The site on this target, a pyridoxamine 5'-phosphate oxidase family protein from Zhenpiania hominis, posed a problem of mixed chemistry. Methionine, leucine and valine side chains lay among glutamines, basic residues and backbone polar groups, so a binder had to cover greasy surface without stranding hydrogen-bonding partners. All structures and binding effects here were computed rather than measured, and the predictions may be mistaken.

Target sequence: MDEIMEFLKECKTSFVATCGGDQPYVRPQGFSMIYNGSLCFCTADEKATSKELKANPNVEISAANGTKFIRIRGKAEFQGQDAAEKALEMMPQLAQMVRPGKFEIFAVKGGTAVIADLTTGESKTIAL

Starting binder, a 63-residue minibinder: GEPDFEAIYKRAGKAENAEEFYEFAADVVDEADEKGYSPEQKKEIYKEIAILARLFIQFKIFQ

In silico complex, binder last:
Amino acid sequence: MDEIMEFLKECKTSFVATCGGDQPYVRPQGFSMIYNGSLCFCTADEKATSKELKANPNVEISAANGTKFIRIRGKAEFQGQDAAEKALEMMPQLAQMVRPGKFEIFAVKGGTAVIADLTTGESKTIAL
Amino acid sequence: GEPDFEAIYKRAGKAENAEEFYEFAADVVDEADEKGYSPEQKKEIYKEIAILARLFIQFKIFQ
Repeated sequence: MDEIMEFLKECKTSFVATCGGDQPYVRPQGFSMIYNGSLCFCTADEKATSKELKANPNVEISAANGTKFIRIRGKAEFQGQDAAEKALEMMPQLAQMVRPGKFEIFAVKGGTAVIADLTTGESKTIAL
Repeated sequence: GEPDFEAIYKRAGKAENAEEFYEFAADVVDEADEKGYSPEQKKEIYKEIAILARLFIQFKIFQ
């Protein structure tokens, strides 16, 4: 888990892939955290990302930095207000970018994270 | 004195589009120079602007 967080912080931006029916969508995002043992990301209730994940929880997050990359695959599980409050505590900048009560946290569960480095040929698979 | 990050965050949140965010960022940079903040203080301000820009893109630009 710490290895995943370290790499995501190094990349700064990661990209969230969702399904809108048969159409894939990919959008940037700038926040992640470990909360109650789960890898979590954020969205907002009015955003298409949120609506898509609620209709189809299949999600993948990808990021790269140089020759290193991560692929995080699983199902989105939306969290309660306690997770949203923790996220705002960890990254206060969020409070001015989202509306109170619309800010949402989802955990990615039931899948895997793969961290790979093309220069060493090494990869690591972490269960989520 | 010290930079007022809470005020900077509020100003960032008022931007409705990319042009307004750019103007906000430029104003904060100019004000830091005018106030004579140390290099370390300016570095911290620039880091905060970068964080705010990524969140602005996520929440204010993309659907």

The binder met the target mainly through its third helix and the tail beyond it. A script chose the mutations, each time working from the best design so far, called the parent sequence.

## Design 1: L52Q

Binder Leu52, in the third helix, lay against target Gln93 and Met97. With L52Q, the predicted association with the target deteriorated, and the starting binder remained the parent sequence. Gln52 only grazed those residues, and the binder also lost the contacts of Ile51 with target Met91 and Phe56 with target Met97, though it gained others elsewhere. A polar amide was probably a poor cover for the methionine.

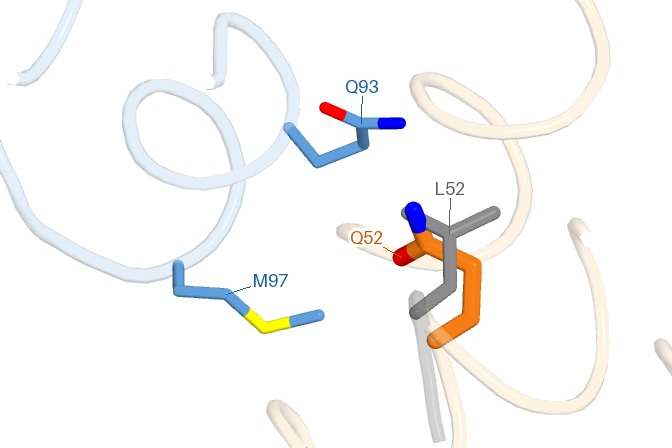
L52Q beside target Gln93 and Met97, with the old side chain in gray, the new one in orange and target residues in blue. The close-ups each come from a single predicted structure, whose polar contacts are dashed; the description keeps to bonds found in a majority of the models.

## Design 2: Y9S+F59V

Binder Tyr9, in the first helix, touched target Pro92 and Gln93. Binder Phe59, in the third, nestled among target Cys42, Thr43, Ala44, Leu94, Met97, Val98 and Phe103, with a backbone hydrogen bond to Lys47. Predicted affinity after Y9S+F59V was sharply reduced, and the pair was dropped. No reliable binding mode emerged. Valine may have been too small for the largely nonpolar pocket around Phe59, although the mutations were not separated.

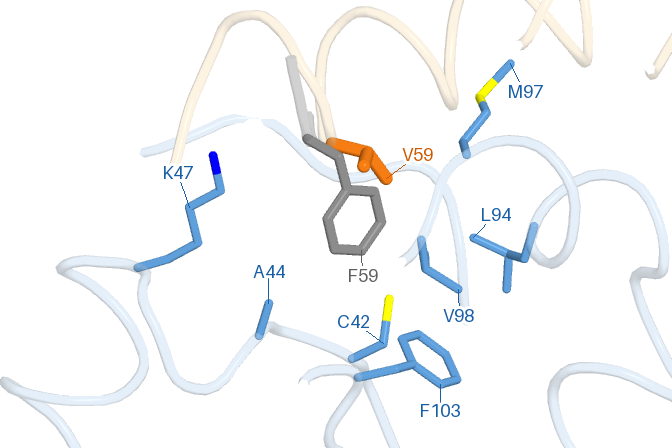
F59V with target Cys42, Ala44, Lys47, Leu94, Met97, Val98 and Phe103.

## Design 3: Q58R

Binder Gln58 rested on target Gln29 and hydrogen-bonded to the backbone of target Gly30 and Cys42. Swapped into the parent sequence, Q58R severely impaired modelled binding and was discarded. The model could not place this binder with confidence. A glutamine amide both donates and accepts hydrogen bonds, whereas arginine is longer, charged and only donates, so it plausibly could not match these backbone groups.

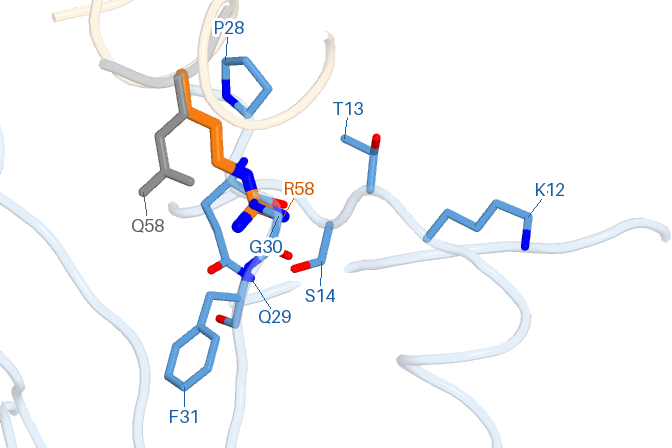
Q58R laid onto the earlier design's pose, near target Pro28, Gln29, Gly30 and Phe31.

## Design 4: E48D+R54M

In the binder's third helix, Glu48 hydrogen-bonded to target Gln93, and Arg54 leaned on target Lys12. The E48D+R54M variant was predicted to be detrimental and was not kept. Asp48 preserved the hydrogen bond, while Met54 shifted to target Thr13 and Gln29. Methionine may have suited that polar edge less well, or aspartate may have weakened the helix; the contacts did not settle it.

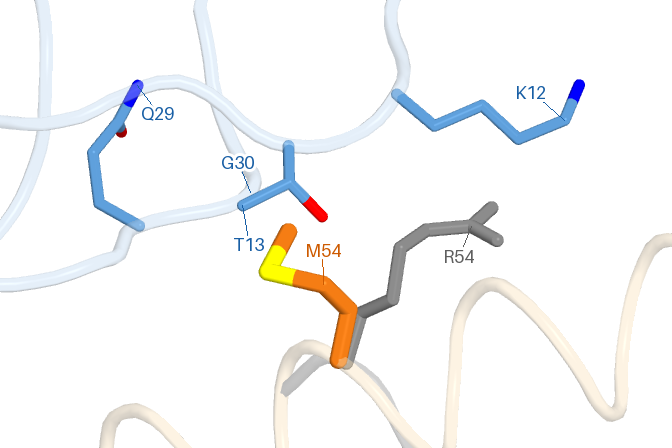
R54M with target Lys12, Thr13, Gln29 and Gly30.

## Design 5: Y9T

This mutation replaced the ring of binder Tyr9, which lay on target Pro92 and Gln93. Under Y9T, computed binding was essentially unaffected, and the parent sequence stayed. Thr9 touched target Gln93 and Gln96, and binder Glu48 added packing against Gln93. The aromatic ring thus appeared dispensable, which cast more suspicion on F59V in design 2.

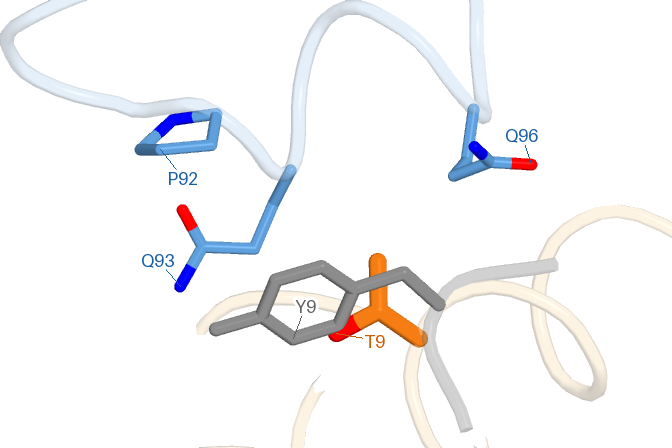
Y9T with target Pro92, Gln93 and Gln96.

## Design 6: Y9R+I57V

Binder Tyr9, on target Pro92 and Gln93, was changed along with binder Ile57, which only brushed target Pro28. The predicted verdict on Y9R+I57V was improved binding, and this became the parent sequence. Arg9 kept the tyrosine's partners, Val57 remained marginal, and binder Glu48 packed against Gln93. That last contact had also appeared with Y9T without benefit, so the contacts offered no clear explanation, and neither mutation could be credited alone.

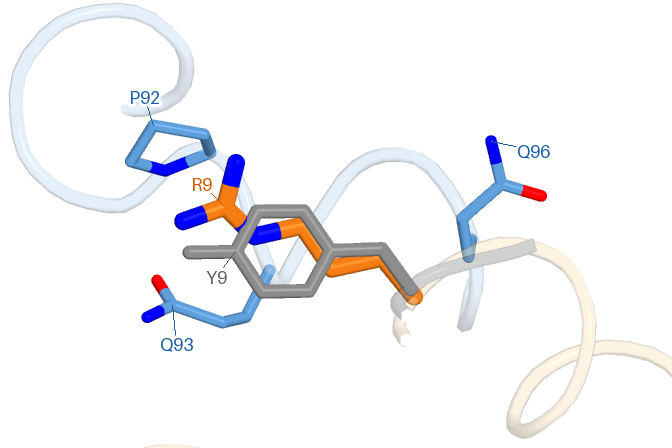
Y9R with target Pro92, Gln93 and Gln96.

## Design 7: L52A+R54Y

Binder Leu52 covered target Gln93 and Met97, and binder Arg54 touched target Lys12. With L52A+R54Y, the modelled association deteriorated greatly, and both mutations were set aside. Tyr54 still reached Lys12, but Ala52 scarcely met Met97. Binder Leu55 traded target Gly30 for Met97, while binder Lys60 lost Met97. As in design 1, poorer nonpolar coverage at position 52 was a likely cost, though the tyrosine may have contributed.

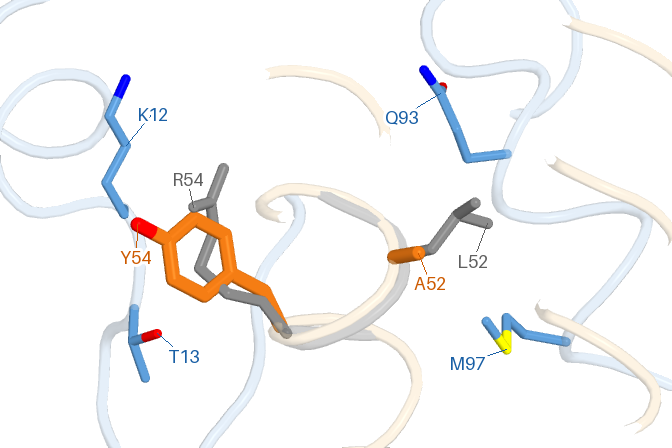
L52A+R54Y with target Lys12, Thr13, Gln93 and Met97.

## Design 8: D30E

Binder Asp30 sat in the second helix and had no lasting contact with the target. Predicted affinity after D30E improved, and the mutation entered the parent sequence. Glu30 made no steady contact either, so the interface did not account for the gain. Glutamate favors helices more than aspartate does and may have steadied the binder's fold.

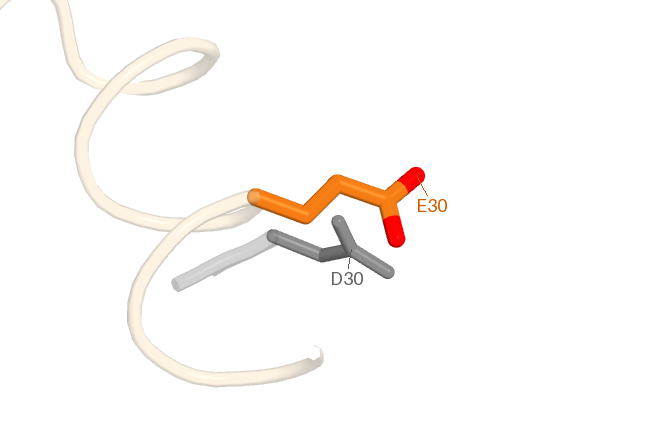
D30E, with no target residue close enough to be drawn.

## Design 9: I51F+L55G

Binder Ile51 touched target Met91 and Gln93. A helical turn away, binder Leu55 fitted among target Gly30, Met91, Gln93 and Leu94. Introduced into the parent sequence, I51F+L55G badly impaired predicted binding and was abandoned. Phe51 retained the isoleucine's partners, but Gly55 kept only a faint contact with target Met97. Removing the leucine side chain probably left a cavity and loosened the helix, although its effect was not isolated.

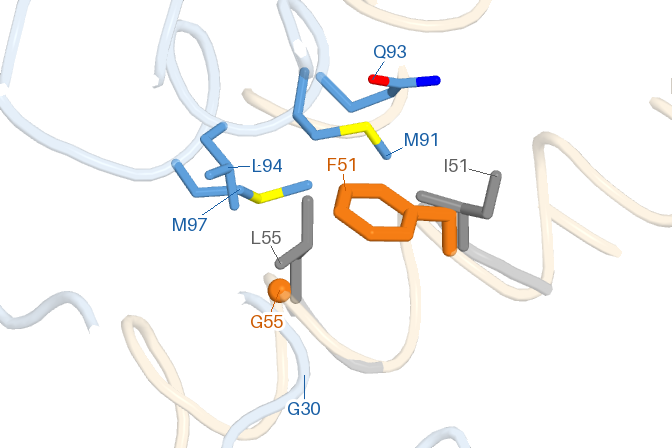
I51F+L55G with target Gly30, Met91, Gln93, Leu94 and Met97.

## Design 10: R9K+L55P

Binder Arg9 now rested on target Gln93, and binder Leu55 on target Gly30, Met91, Gln93 and Leu94. The R9K+L55P variant was computed to be highly detrimental, leaving the parent sequence in place. No trustworthy complex was obtained. Proline lacks the backbone NH that a helix needs and could have distorted the main binding helix, making it a likelier cause than the conservative lysine.

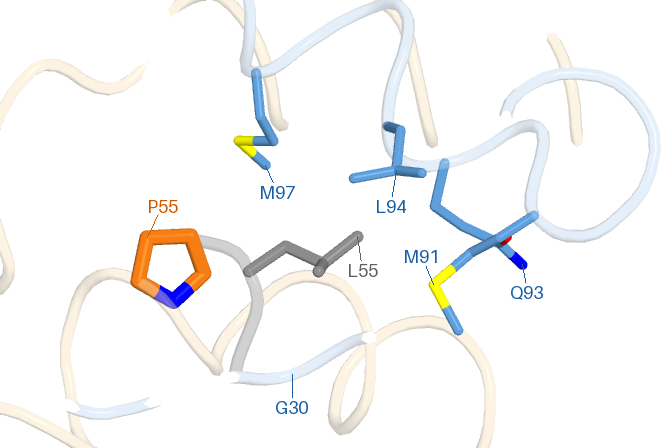
L55P laid onto the earlier design's pose, near target Gly30, Met91, Gln93, Leu94 and Met97.

## Design 11: F59Q

In the parent sequence, binder Phe59 contacted target Cys42, Thr43, Ala44, Leu94, Met97 and Val98, and its backbone bonded to Lys47. Under F59Q, modelled binding was far worse, and phenylalanine was retained. Gln59 held the backbone bond but packed only against Val98. Binder Gln58 lost its bond to target Cys42 and gained one to Thr13, while binder Arg54 and Leu55 slipped off target Lys12 and Gly30, respectively. The ring seemed both to fill the pocket and to seat its neighbors.

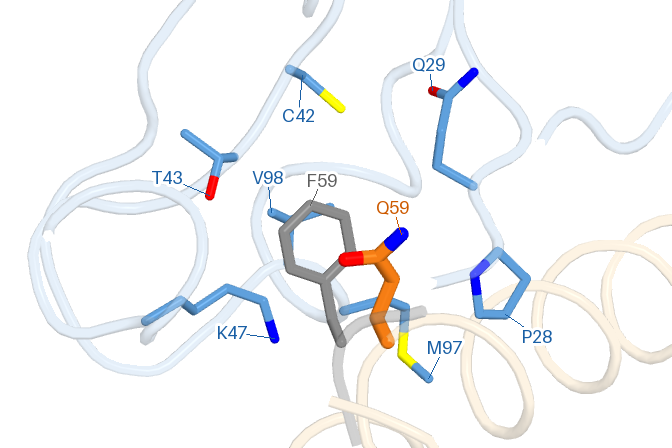
F59Q with target Cys42, Thr43, Lys47, Met97 and Val98.

## Design 12: I51R+L55M

Binder Ile51 and Leu55 shared target Met91 and Gln93, with the leucine also reaching Gly30 and Leu94. The computed verdict on I51R+L55M was greatly reduced binding, and neither mutation was carried forward. Arg51 kept the same partners, and Met55 exchanged Gln93 for target Met97. Binder Arg9 lost Gln93, and binder Phe59 lost Leu94. A charge beside Met91, or a longer side chain nudging the helix, could each have been responsible.

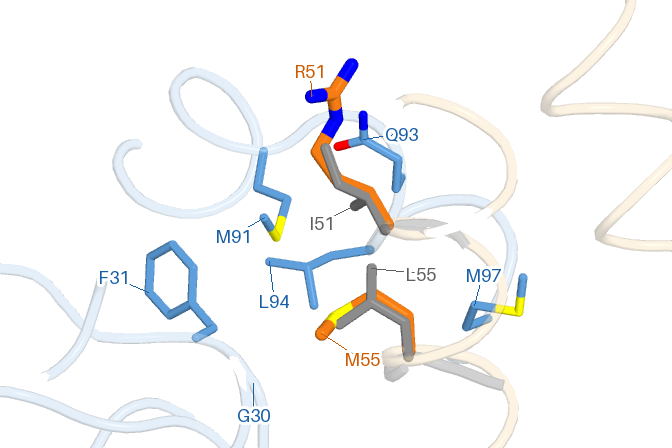
I51R+L55M with target Gly30, Met91, Gln93, Leu94 and Met97.

## Design 13: I51V+K60F

Binder Ile51 lay on target Met91 and Gln93, and binder Lys60, at the end of the third helix, on target Met97. With I51V+K60F, the predicted association weakened, and the parent sequence stood. Val51 kept both partners, Phe60 touched Met97 and target Arg99, and the backbone of binder Gly13 bonded to Arg99. Binder Phe59 gained packing on target Lys47 but lost Leu94. The added contacts may not have offset a smaller side chain at 51 or an altered fit of Phe59.

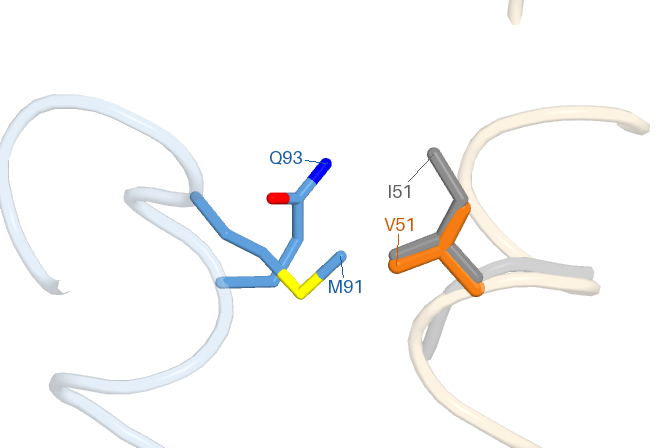
I51V with target Met91 and Gln93.

## Design 14: E48A+L55I

Binder Glu48 packed against and hydrogen-bonded to target Gln93, which binder Leu55 also touched, along with Gly30, Met91 and Leu94. Expected affinity after E48A+L55I fell steeply, and the pair was discarded. Ala48 lost the bond and hardly reached Gln93. Ile55 gave up Gly30 and Gln93 for target Met97, and binder Phe59 again left Leu94. Both the weakened hold on Gln93 and isoleucine's branching near the backbone were plausible costs.

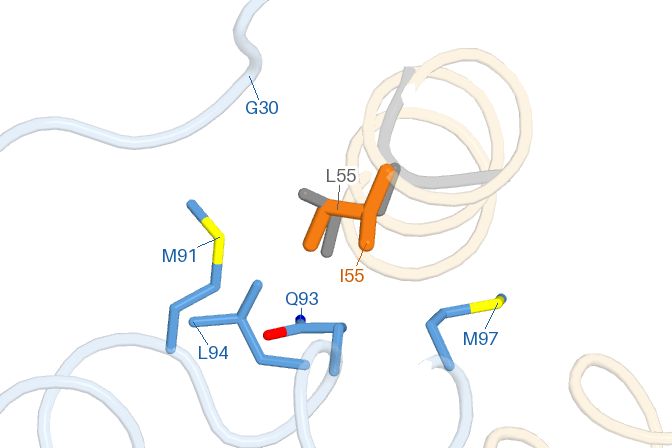
L55I with target Gly30, Met91, Gln93, Leu94 and Met97.

## Design 15: F56P+Q58S

Binder Phe56 covered target Met97, while binder Gln58 touched target Gln29 and bonded to the backbone of Gly30 and Cys42. Placed in the parent sequence, F56P+Q58S strongly impaired computed binding and was not adopted. The binder's position was too uncertain to read contacts. Proline could have kinked the helix, and serine was probably too short to bridge the backbone groups.

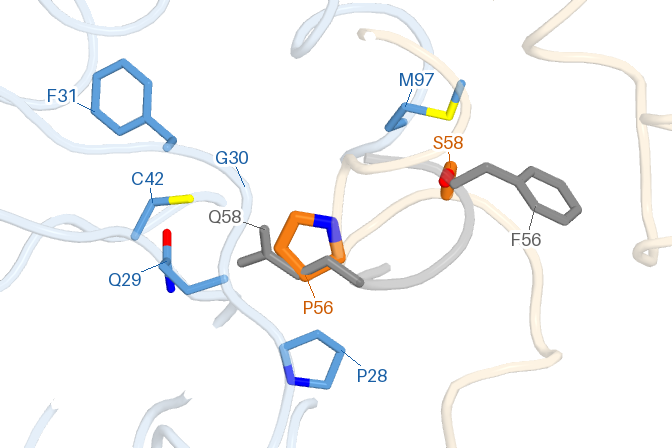
F56P+Q58S laid onto the earlier design's pose, near target Gln29, Gly30, Cys42 and Met97.

## Design 16: K10L+K60R

Binder Lys10, in the first helix, only skimmed target Gln96, and binder Lys60 rested on target Met97. The K10L+K60R variant was predicted to be beneficial and became the parent sequence. Leu10 packed against Gln96. Arg60 hydrogen-bonded to the backbone of Gln96 and Met97 and packed on Met97 and target Arg99, despite the nearby like charge. Binder Glu16 formed a salt bridge with Arg99, perhaps easing that repulsion, and binder Phe62 gained target Arg27. Arginine's several donors likely suited backbone carbonyls, but the credit belonged to the pair.

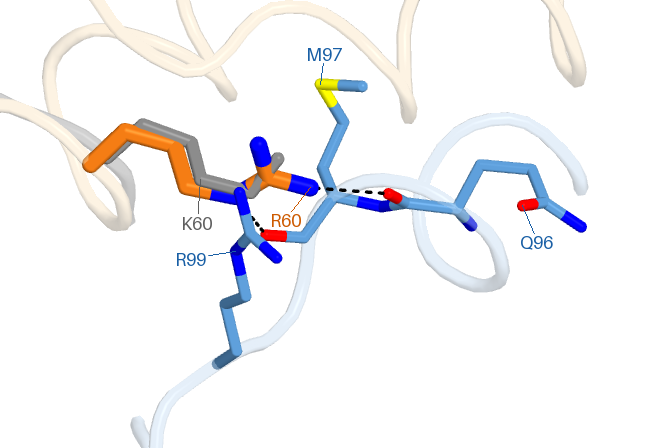
K60R with target Gln96, Met97 and Arg99.

## Design 17: L52I

Binder Leu52 still lay against target Gln93 and Met97. Under L52I, predicted binding was about the same, and leucine stayed. Ile52 preserved both contacts, and binder Phe59 picked up target Ala44. Together with the glutamine and alanine variants, this suggested that nonpolar bulk mattered more here than exact shape.

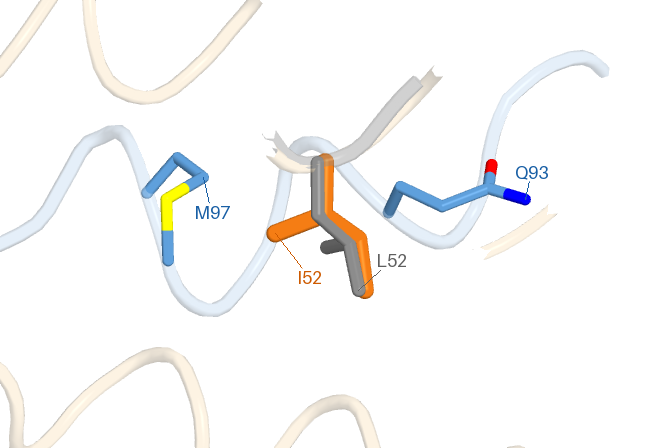
L52I with target Gln93 and Met97.

## The resulting binder

Design 16 was the best overall, carrying Y9R+K10L+D30E+I57V+K60R. Its interface was confidently modelled, and its predicted binding was far better than that of the starting binder.

Final sequence: GEPDFEAIRLRAGKAENAEEFYEFAADVVEEADEKGYSPEQKKEIYKEIAILARLFVQFRIFQ

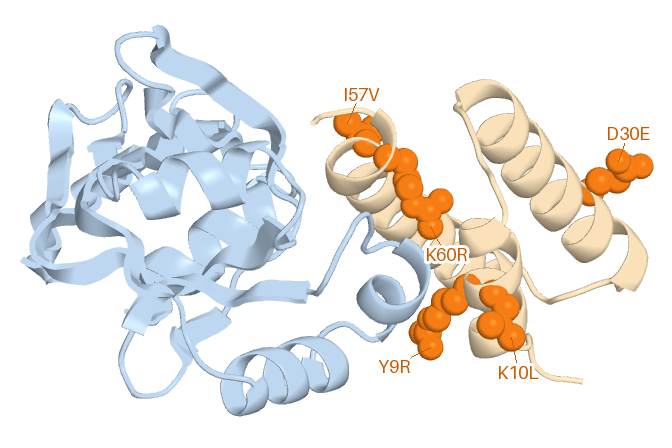
The whole final complex, with the target in pale blue, the binder in pale orange and side chains that differ from the start as orange spheres.

## What the target asked of a binder

The predictions favored an unbroken third helix presenting a large aromatic residue at binder position 59, against target Cys42, Thr43, Met97 and Val98, and a glutamine at 58 to bond with the backbone of target Gly30 and Cys42. Position 52 suited leucine or isoleucine over target Met97. Leu55 and Ile51, facing target Met91, and Glu48, bonded to target Gln93, were best left in place, as were Arg54 and Phe56, though all were only changed in pairs. The binder's tail added backbone hydrogen bonds to target Lys47 and Ala48.

Predicted gains came from the rim and the scaffold: Arg9 with Val57, Leu10 with Arg60 around target Gln96, Met97 and Arg99, and Glu30 away from the interface. The models argued against polar or small residues at binder positions 52 and 59, arginine at 58, and proline or glycine within the binding helix.